Substitutions in a nanobody modelled against a ParE-like toxin

The starting design is a nanobody (VHH) that sits across a strand and the neighbouring helices of its target, a ParE-like toxin domain protein from a bacterial type II toxin-antitoxin system.

Target sequence: MNKIIASNHFLKFKKKSPKKLQLEIDNEVKNIINNPEIGELKKGDLKTIRIYKFRYKAQFYLLSYEVKGKTLYLYLVGTHENYYKQLKRYLS

Starting design: QVQLQESGGGLVQPGGSLRLSCSASGSSIDNYTMGWYRQALGKQRELVANISNEGITIYIDSVKGRFTISRDNAKNMVYLQMNSLKPEDTAVYFCNAADDLFGLLDSGSDYWGQGTQVTVSS

Predicted starting complex, target first:
């Protein structure tokens, strides 16, 4: 894993987050880099997309990503509500 | 302390190329995440690309396949090769050094250059 492509939506959510959450998101991306299969692989029209769930201060967050070769694509990070509808909109 | 100086900006036609350089002085860049950010008139500064001290690169989606960040630690230099330039790439480009992998935080430990103007116009 030597290249990351981050979507505008991923970066906007991170930038608007408190600094401690920004650091937590960075650490979770490092976990994905170290273990690309950590996220749950989705089925259907999203079947190459993995969803990684993590917790910060009693709130669950979802991070969608895809690995193609040595490139990590970061699509969306956010809270659980309406997450999959937002993800399908971004990927369409 | 790290001091950063950008160069290589200019006026270029759509589809053209530019290579930005960032010269660091005062300290080695070896342990920093180095990056390029840009700020268009009337907009907030945004990440373009980062490169970690271990060589991991990060790009925003809008520049993937067109821009390439690289570093030469021996020369204390960072580069941004910009190909297939579009009018939307017009901005002041800033070099950044941060001790965070992704360099997205405006912390007191971040170092910034003065910026170099890139204008893509017919």
């Amino acid at each position: 894993m030597n290249k990351i492509i981050a979507s505008n939506h991923f970066l906007k959510f991170k930038k608007k987050s408190p600094k401690k959450l920004q650091l937590e998101i960075d650490n979770e991306v490092k976990n994905i880099i170290n273990n690309p299969e950590i996220g749950e692989l989705k089925k259907g029209d999203l079947k190459t997309i993995r969803i990684y769930k993590f917790r910060y201060k009693a709130q669950f967050y979802l991070l969608s990503y895809e690995v193609k070769g040595k490139t990590l694509y970061l699509y969306l990070v956010g809270t659980h509500e309406n997450y999959y509808k937002q993800l399908k909109r971004y990927l369409s | 302390q790290v001091q950063l100086q950008e160069s290589g900006g200019g006026l270029v036609q759509p589809g053209g190329s530019l290579r930005l350089s960032c010269s660091a002085s005062g300290s080695s860049i070896d342990n920093y995440t180095m990056g390029w950010y840009r700020q268009a008139l009337g907009k907030q500064r945004e990440l373009v690309a980062n490169i970690s001290n271990e060589g991991i690169t990060i790009y925003i989606d809008s520049v993937k396949g067109r821009f390439t960040i690289s570093r030469d630690n021996a020369k204390n230099m960072v580069y941004l090769q910009m190909n297939s330039l579009k009018p939307e790439d017009t901005a002041v480009y800033f070099c950044n050094a941060a001790d965070d992998l992704f360099g997205l935080l405006d912390s007191g430990s971040d170092y910034w250059g003065q910026g170099t103007q890139v204008t893509v116009s017919s």

Numbering is sequential along each chain, with no antibody scheme applied. In the contacts described here, residues numbered up to 33 are the target's and those from 45 upward are the binder's. Structures and outcomes alike are computed rather than measured, with each effect drawn from a comparison of predicted interfaces.

CDR2 and the adjoining framework run alongside the target's N-terminal strand, with T57, Y59 and D61 making backbone hydrogen bonds to N2, I4 and A6. I56 and I58 rest against target I4, Y59 against K3 and I5, and K64 against I5. Framework L47 and I60 cover target L11, while the R45 contact with K15 is a backbone hydrogen bond. CDR3 lies over the helices: L101 on K30, F102 on D26 and V29, L104 on K14, and L105 on Q22 and L23. D106 has a backbone hydrogen bond with K19, and D100 sits near the like charge of target D26. Each variant is made from the current lead and compared with it, beginning with this design.

F102L, in CDR3, is predicted to weaken binding sharply. The phenylalanine lies against target D26 and V29, and with leucine the binder finds no reliable placement. The smaller side chain may cover too little of the helix to anchor this version of the loop. The starting design stays.

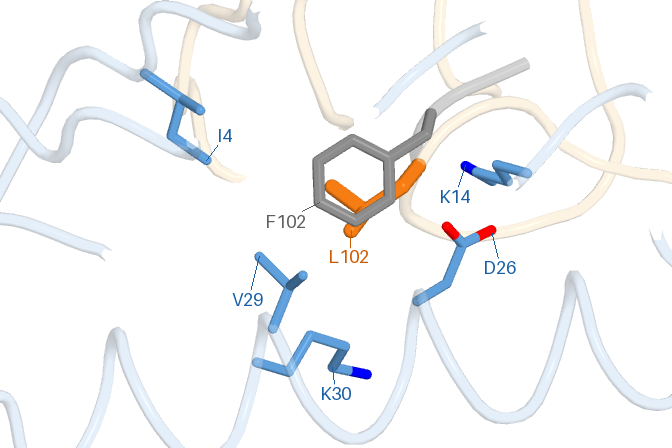
F102L beside target D26, V29 and K30, with the old side chain gray, the new one orange and target residues blue. In every panel, a dashed line is a polar contact in that particular model; the text follows the consensus of the predictions, so the two can differ.

D100A also underperforms badly in silico and is dropped. Removing an acid near target D26 should relieve repulsion, yet the complex no longer settles into a dependable arrangement. The contacts do not explain this, though a polar side chain here may help shape CDR3.

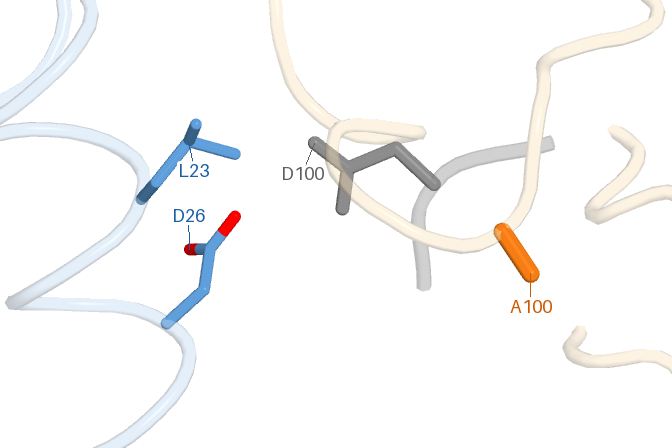
D100A near target L23 and D26, with the variant laid onto the earlier design's pose.

With L101F, predicted affinity rises. Both residues lean on target K30, and the ring probably offers a broader surface to the lysine's long aliphatic stem. The gain comes despite losing the hydrogen bond between R45 and target K15, and this variant becomes the current lead.

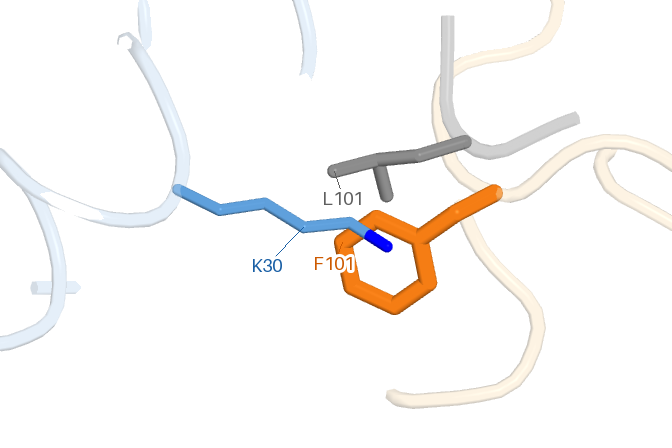
L101F next to target K30.

L105V is predicted to strengthen binding and is carried forward. Valine keeps leucine's contacts with target Q22 and L23 and adds K19, while neighbouring D106 gains a backbone hydrogen bond with Q22. The shorter side chain seems to let this end of CDR3 settle closer to the helix.

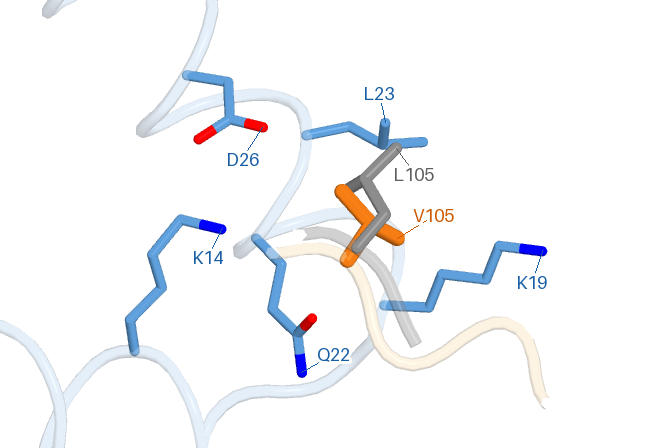
L105V among target K19, Q22 and L23.

F102L, now made alongside F101 and V105, leaves predicted affinity about level and is not kept. In the current lead, F102 spans target I4, D26, V29, K30 and I33, whereas leucine reaches only D26 and V29. However, F101 picks up I33, I58 meets A6 and I60 meets L11. These contacts may compensate, which would explain why a substitution so costly in the starting design is tolerated here.

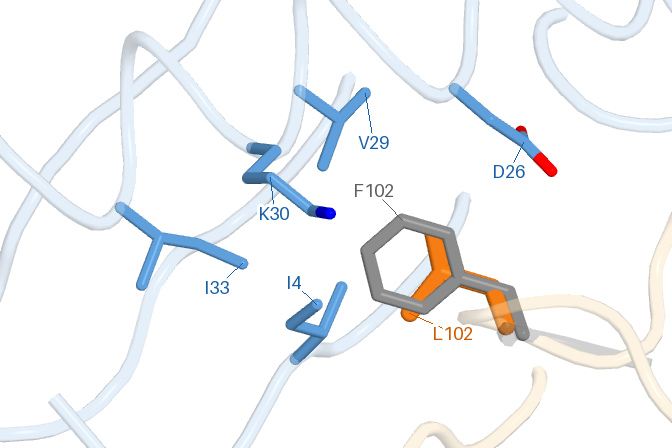
F102L with target I4, D26, V29, K30 and I33.

For I58L, in CDR2, the predicted effect is negative, and the lead is unchanged. Either isomer touches target I4, so the differences lie elsewhere. I60 gains target L11, but L47 loses it, D61 comes away from I5, and V105 from K19. The altered branching may shift how the whole binder is seated.

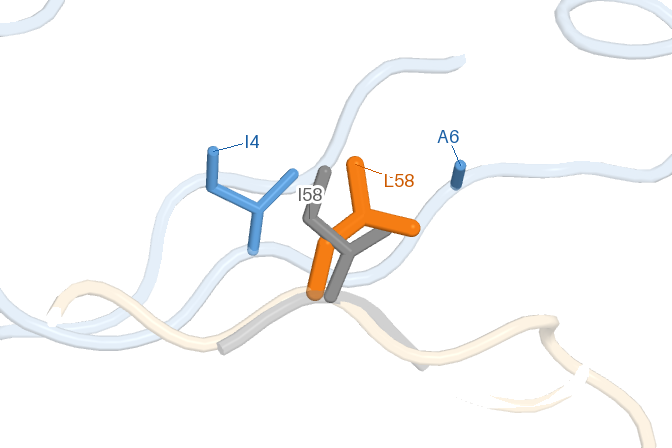
I58L beside target I4 and A6.

Combining I58L, D100S, F102L and L104D outperforms the current lead in silico, and all four are carried forward. L58 now reaches target A6 as well as I4. S100 only grazes D26, but the like-charge pairing is gone. L102 covers less than phenylalanine did, yet adds a backbone hydrogen bond with D26. D104 gives up leucine's packing and backbone hydrogen bond with K14 and merely brushes K15 and Q22.

Elsewhere, I56 gains target I33, I60 takes over L11 from L47, and R45 recovers its bond with K15, while D106 loses its bond with Q22. No single substitution can take the credit. Since I58L alone was unfavorable and F102L neutral, the benefit comes from the other two or from the combination.

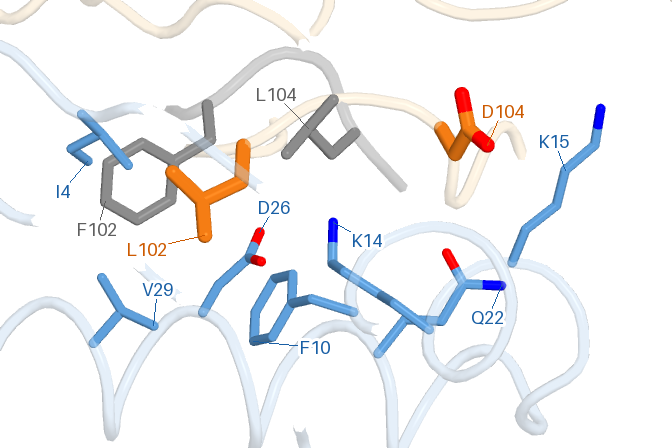
F102L and L104D with target K14, K15, Q22, D26 and V29.

I56V makes no appreciable difference to predicted binding, so isoleucine stays. Valine, one carbon shorter, still rests on target I4 but no longer reaches I33. That extra reach apparently contributes little.

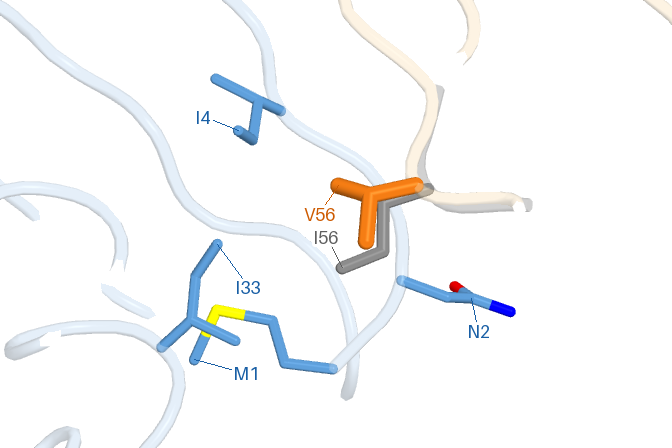
I56V near target I4 and I33.

Y59W, F101H, L102I and D104F together make predicted affinity fall steeply, and none is kept. No trustworthy complex emerges. In the lead, Y59 pairs with the target strand and lies over K3 and I5, while F101 and L102 hold the helix around D26. A bulkier ring at 59, a more polar one at 101 or new branching at 102 could each disturb those contacts, and the lightly engaged D104 also becomes much larger. Their shares cannot be separated.

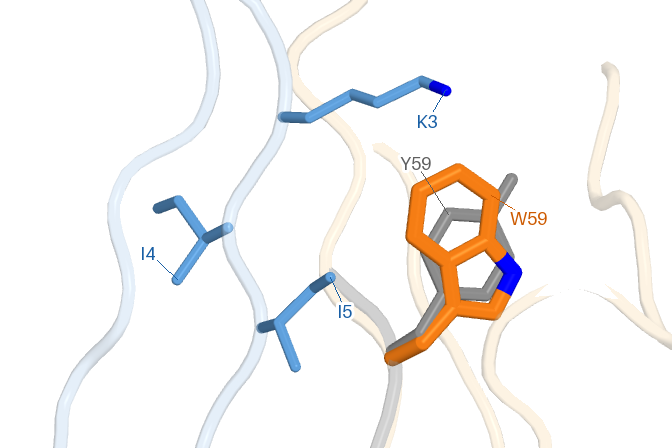
Y59W beside target K3, I4 and I5.

The predicted effect of L102Y is strongly negative, and leucine is retained. Tyrosine leaves target D26 and V29 and lies against I33 instead. F101 loses its hold on D26 and G103 its backbone hydrogen bond with K14, while I56 gains only a contact with N2. Phenylalanine was accommodated here in earlier leads, so the hydroxyl, or a ring in this revised loop, may be what displaces CDR3.

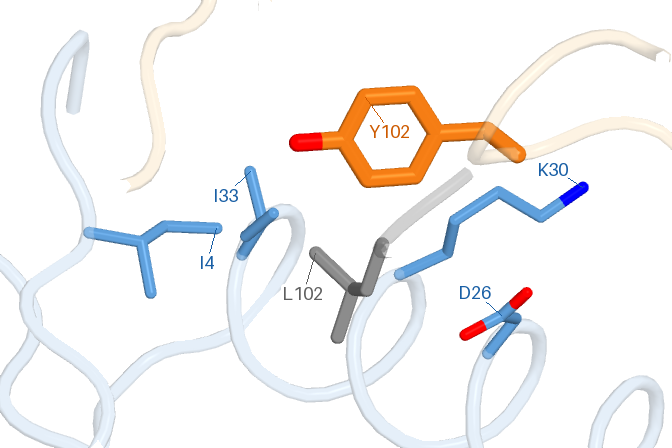
L102Y with target I4, D26, K30 and I33, the old binder laid onto the new pose.

G103L is predicted to weaken binding greatly and is discarded. Glycine makes a backbone hydrogen bond with target K14. Leucine replaces it with packing against K14 and D26, but F101 and L102 both lose their backbone bonds with D26, and F101 its packing there. The added side chain seems to pry the loop away from the helix.

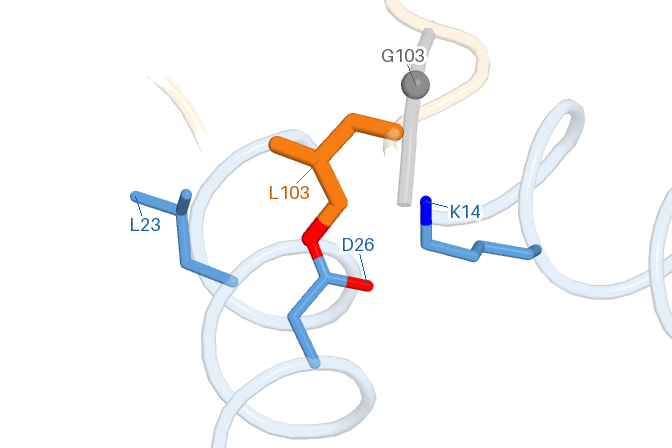
G103L among target K14, L23 and D26.

G103N likewise falls far short of the current lead in silico and is set aside. Asparagine makes no lasting contact with the target, F101 again lets go of D26, and V105 loses K19. With a polar and a nonpolar replacement both faring poorly, the loop probably needs glycine's small size or backbone freedom.

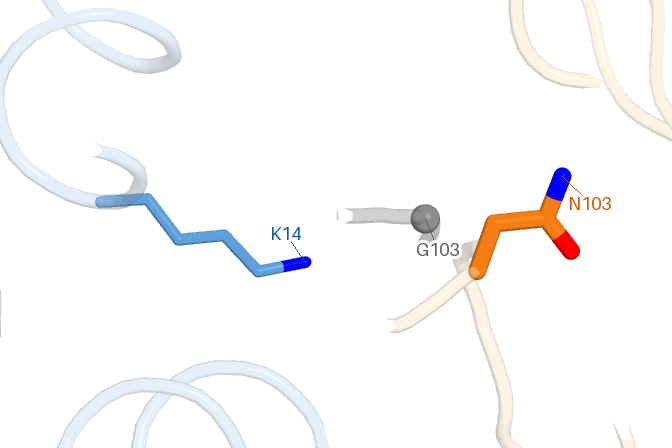
G103N near target K14.

With I56F, Y59W, S100A and F101L, predicted affinity drops a long way, and the lead stands. The binder has no credible docking position, so there are no new contacts to read. The set enlarges two residues along the target strand, removes the hydroxyl at 100, and reverses the favorable L101F beside target K30. Any of these could contribute. Y59W has now appeared in two poor combinations, but never alone.

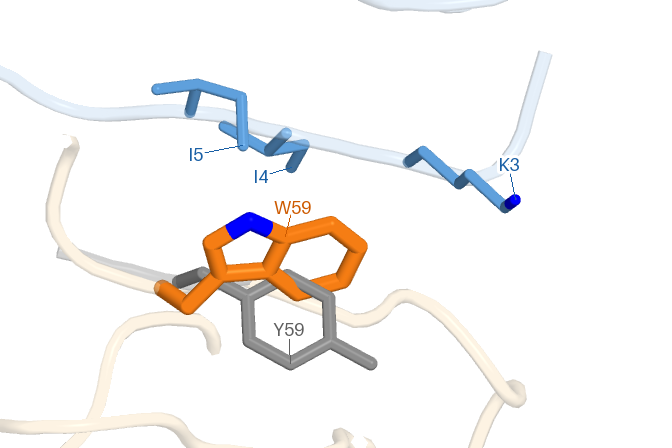
Y59W against target K3, I4 and I5.

I56L, T57S, G103Y and D104V as a group underperform by a wide margin in silico and are not adopted. L56 trades target I33 for N2 and K3 while keeping I4, and S57 preserves threonine's hydrogen bonds with the strand. Y103 retains the backbone bond with K14, V104 skims Q22, L23 and D26, and V105 gains K15. However, F101 loses I33 and its hydrogen bond with D26, and R45 loses K15. Replacing glycine is a plausible cause given the single substitutions at 103, though it is not isolated here.

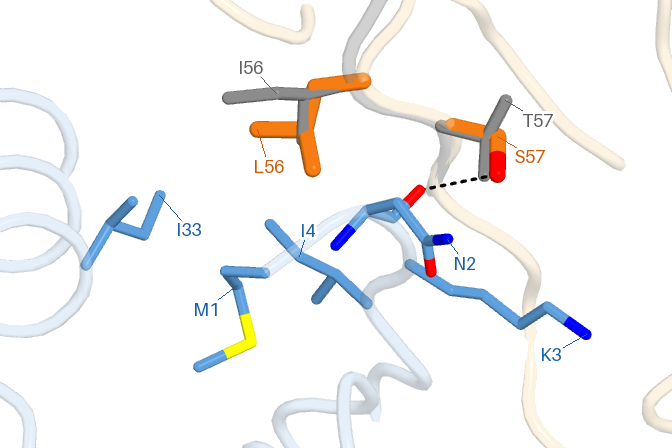
I56L and T57S with target N2, K3, I4 and I33.

L58R is predicted to weaken binding severely, so leucine remains. It lies against target I4 and A6, and with arginine the complex has no convincing arrangement. A long, charged side chain is probably a poor match for that nonpolar patch, particularly with the lysine-rich target surface around it.

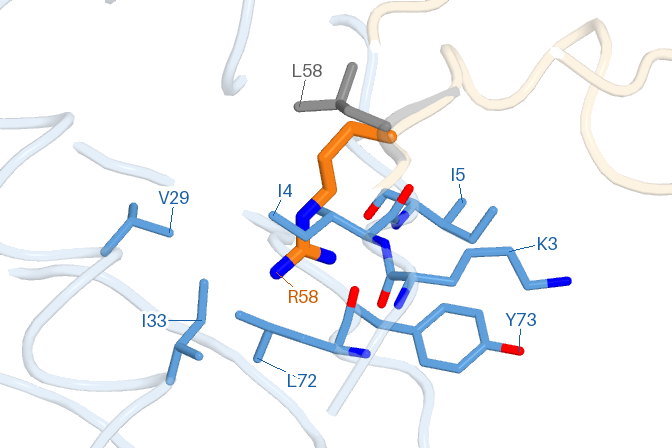
L58R near target K3, I4, I5 and I33, with the variant laid onto the earlier design's pose.

For T57L, S100R, F101Y and L102N together, the predicted effect is heavily negative, and the set is dropped. The binder's placement becomes uncertain. T57 had hydrogen-bonded to target N2 and I4, S100 had lightly touched D26, and F101 and L102 had covered D26, V29, K30 and I33. Adding polar groups to that helix-facing pair may spoil its packing, but the other two substitutions could matter as much.

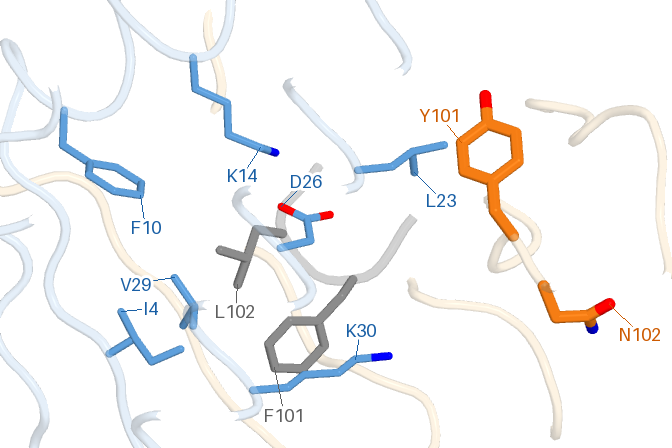
F101Y and L102N with target D26, V29 and K30, the variant laid onto the earlier design's pose.

I56T performs about as well as the current lead in silico and does not replace it. Like valine, threonine keeps target I4 and loses I33. Farther away, D104 and D106 form salt bridges with target K15, and D106 regains its backbone bond with Q22, while R45 loses K15 and F101 loses D26. These gains and losses may roughly cancel.

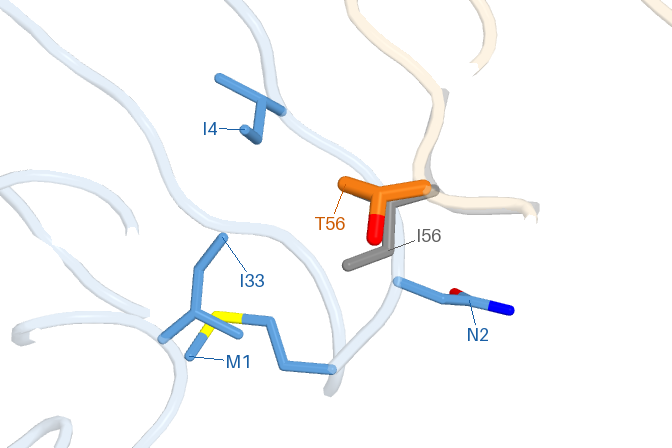
I56T beside target I4 and I33.

I56V, D99R, V105I and D106G leave predicted binding essentially unchanged and are not carried forward. V56 again touches target I4 without I33. Position 99 has no stable target contact with either charge, and 106 only skirts K19 as aspartate or glycine. I105 keeps its packing with Q22 and L23 but loses K19 and the backbone bond with Q22. Positions 99 and 106 look peripheral, although offsetting effects cannot be excluded.

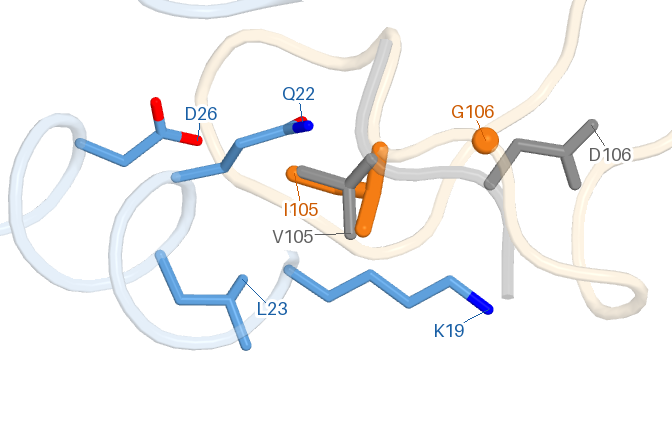
V105I and D106G with target K19, Q22 and L23.

The best design overall carries I58L, D100S, L101F, F102L, L104D and L105V. It outperforms the starting design by a large margin in silico, and its interface is predicted with confidence.

Final design: QVQLQESGGGLVQPGGSLRLSCSASGSSIDNYTMGWYRQALGKQRELVANISNEGITLYIDSVKGRFTISRDNAKNMVYLQMNSLKPEDTAVYFCNAADSFLGDVDSGSDYWGQGTQVTVSS

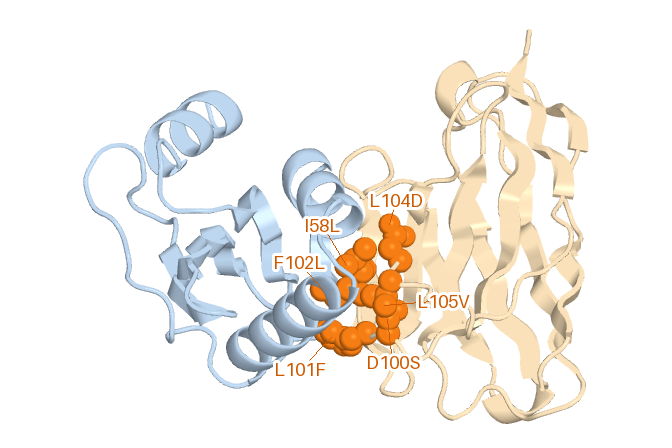
The final complex, with the target pale blue, the binder pale orange and side chains that differ from the start shown as orange spheres.

For this target, the predictions favor a binder that grips both the N-terminal strand and the adjacent helices. On the strand, T57, Y59 and D61 provide backbone pairing with target N2, I4 and A6, supported by an aliphatic residue at 58 over I4 and A6 and by I60 against L11. Position 56 is more forgiving, accepting isoleucine, valine or threonine.

On the helices, the predictions favor phenylalanine at 101 over target K30 and I33, and a hydrophobic residue at 102 against D26 and V29, with leucine suiting the final loop. Both make backbone hydrogen bonds with D26. Glycine belongs at 103 beside K14, and a compact valine at 105 against K19, Q22 and L23. Serine at 100 and aspartate at 104 barely engage the target and are supported only as part of a combination.

The substitutions to avoid, on these predictions, are arginine at 58, tyrosine at 102, larger residues at 103 and, at least in the starting loop, alanine at 100. Tryptophan at 59 is suspect but untested alone. Preferences at 58 and 102 appear to shift with the surrounding sequence, so each is best judged together with its neighbours at the interface.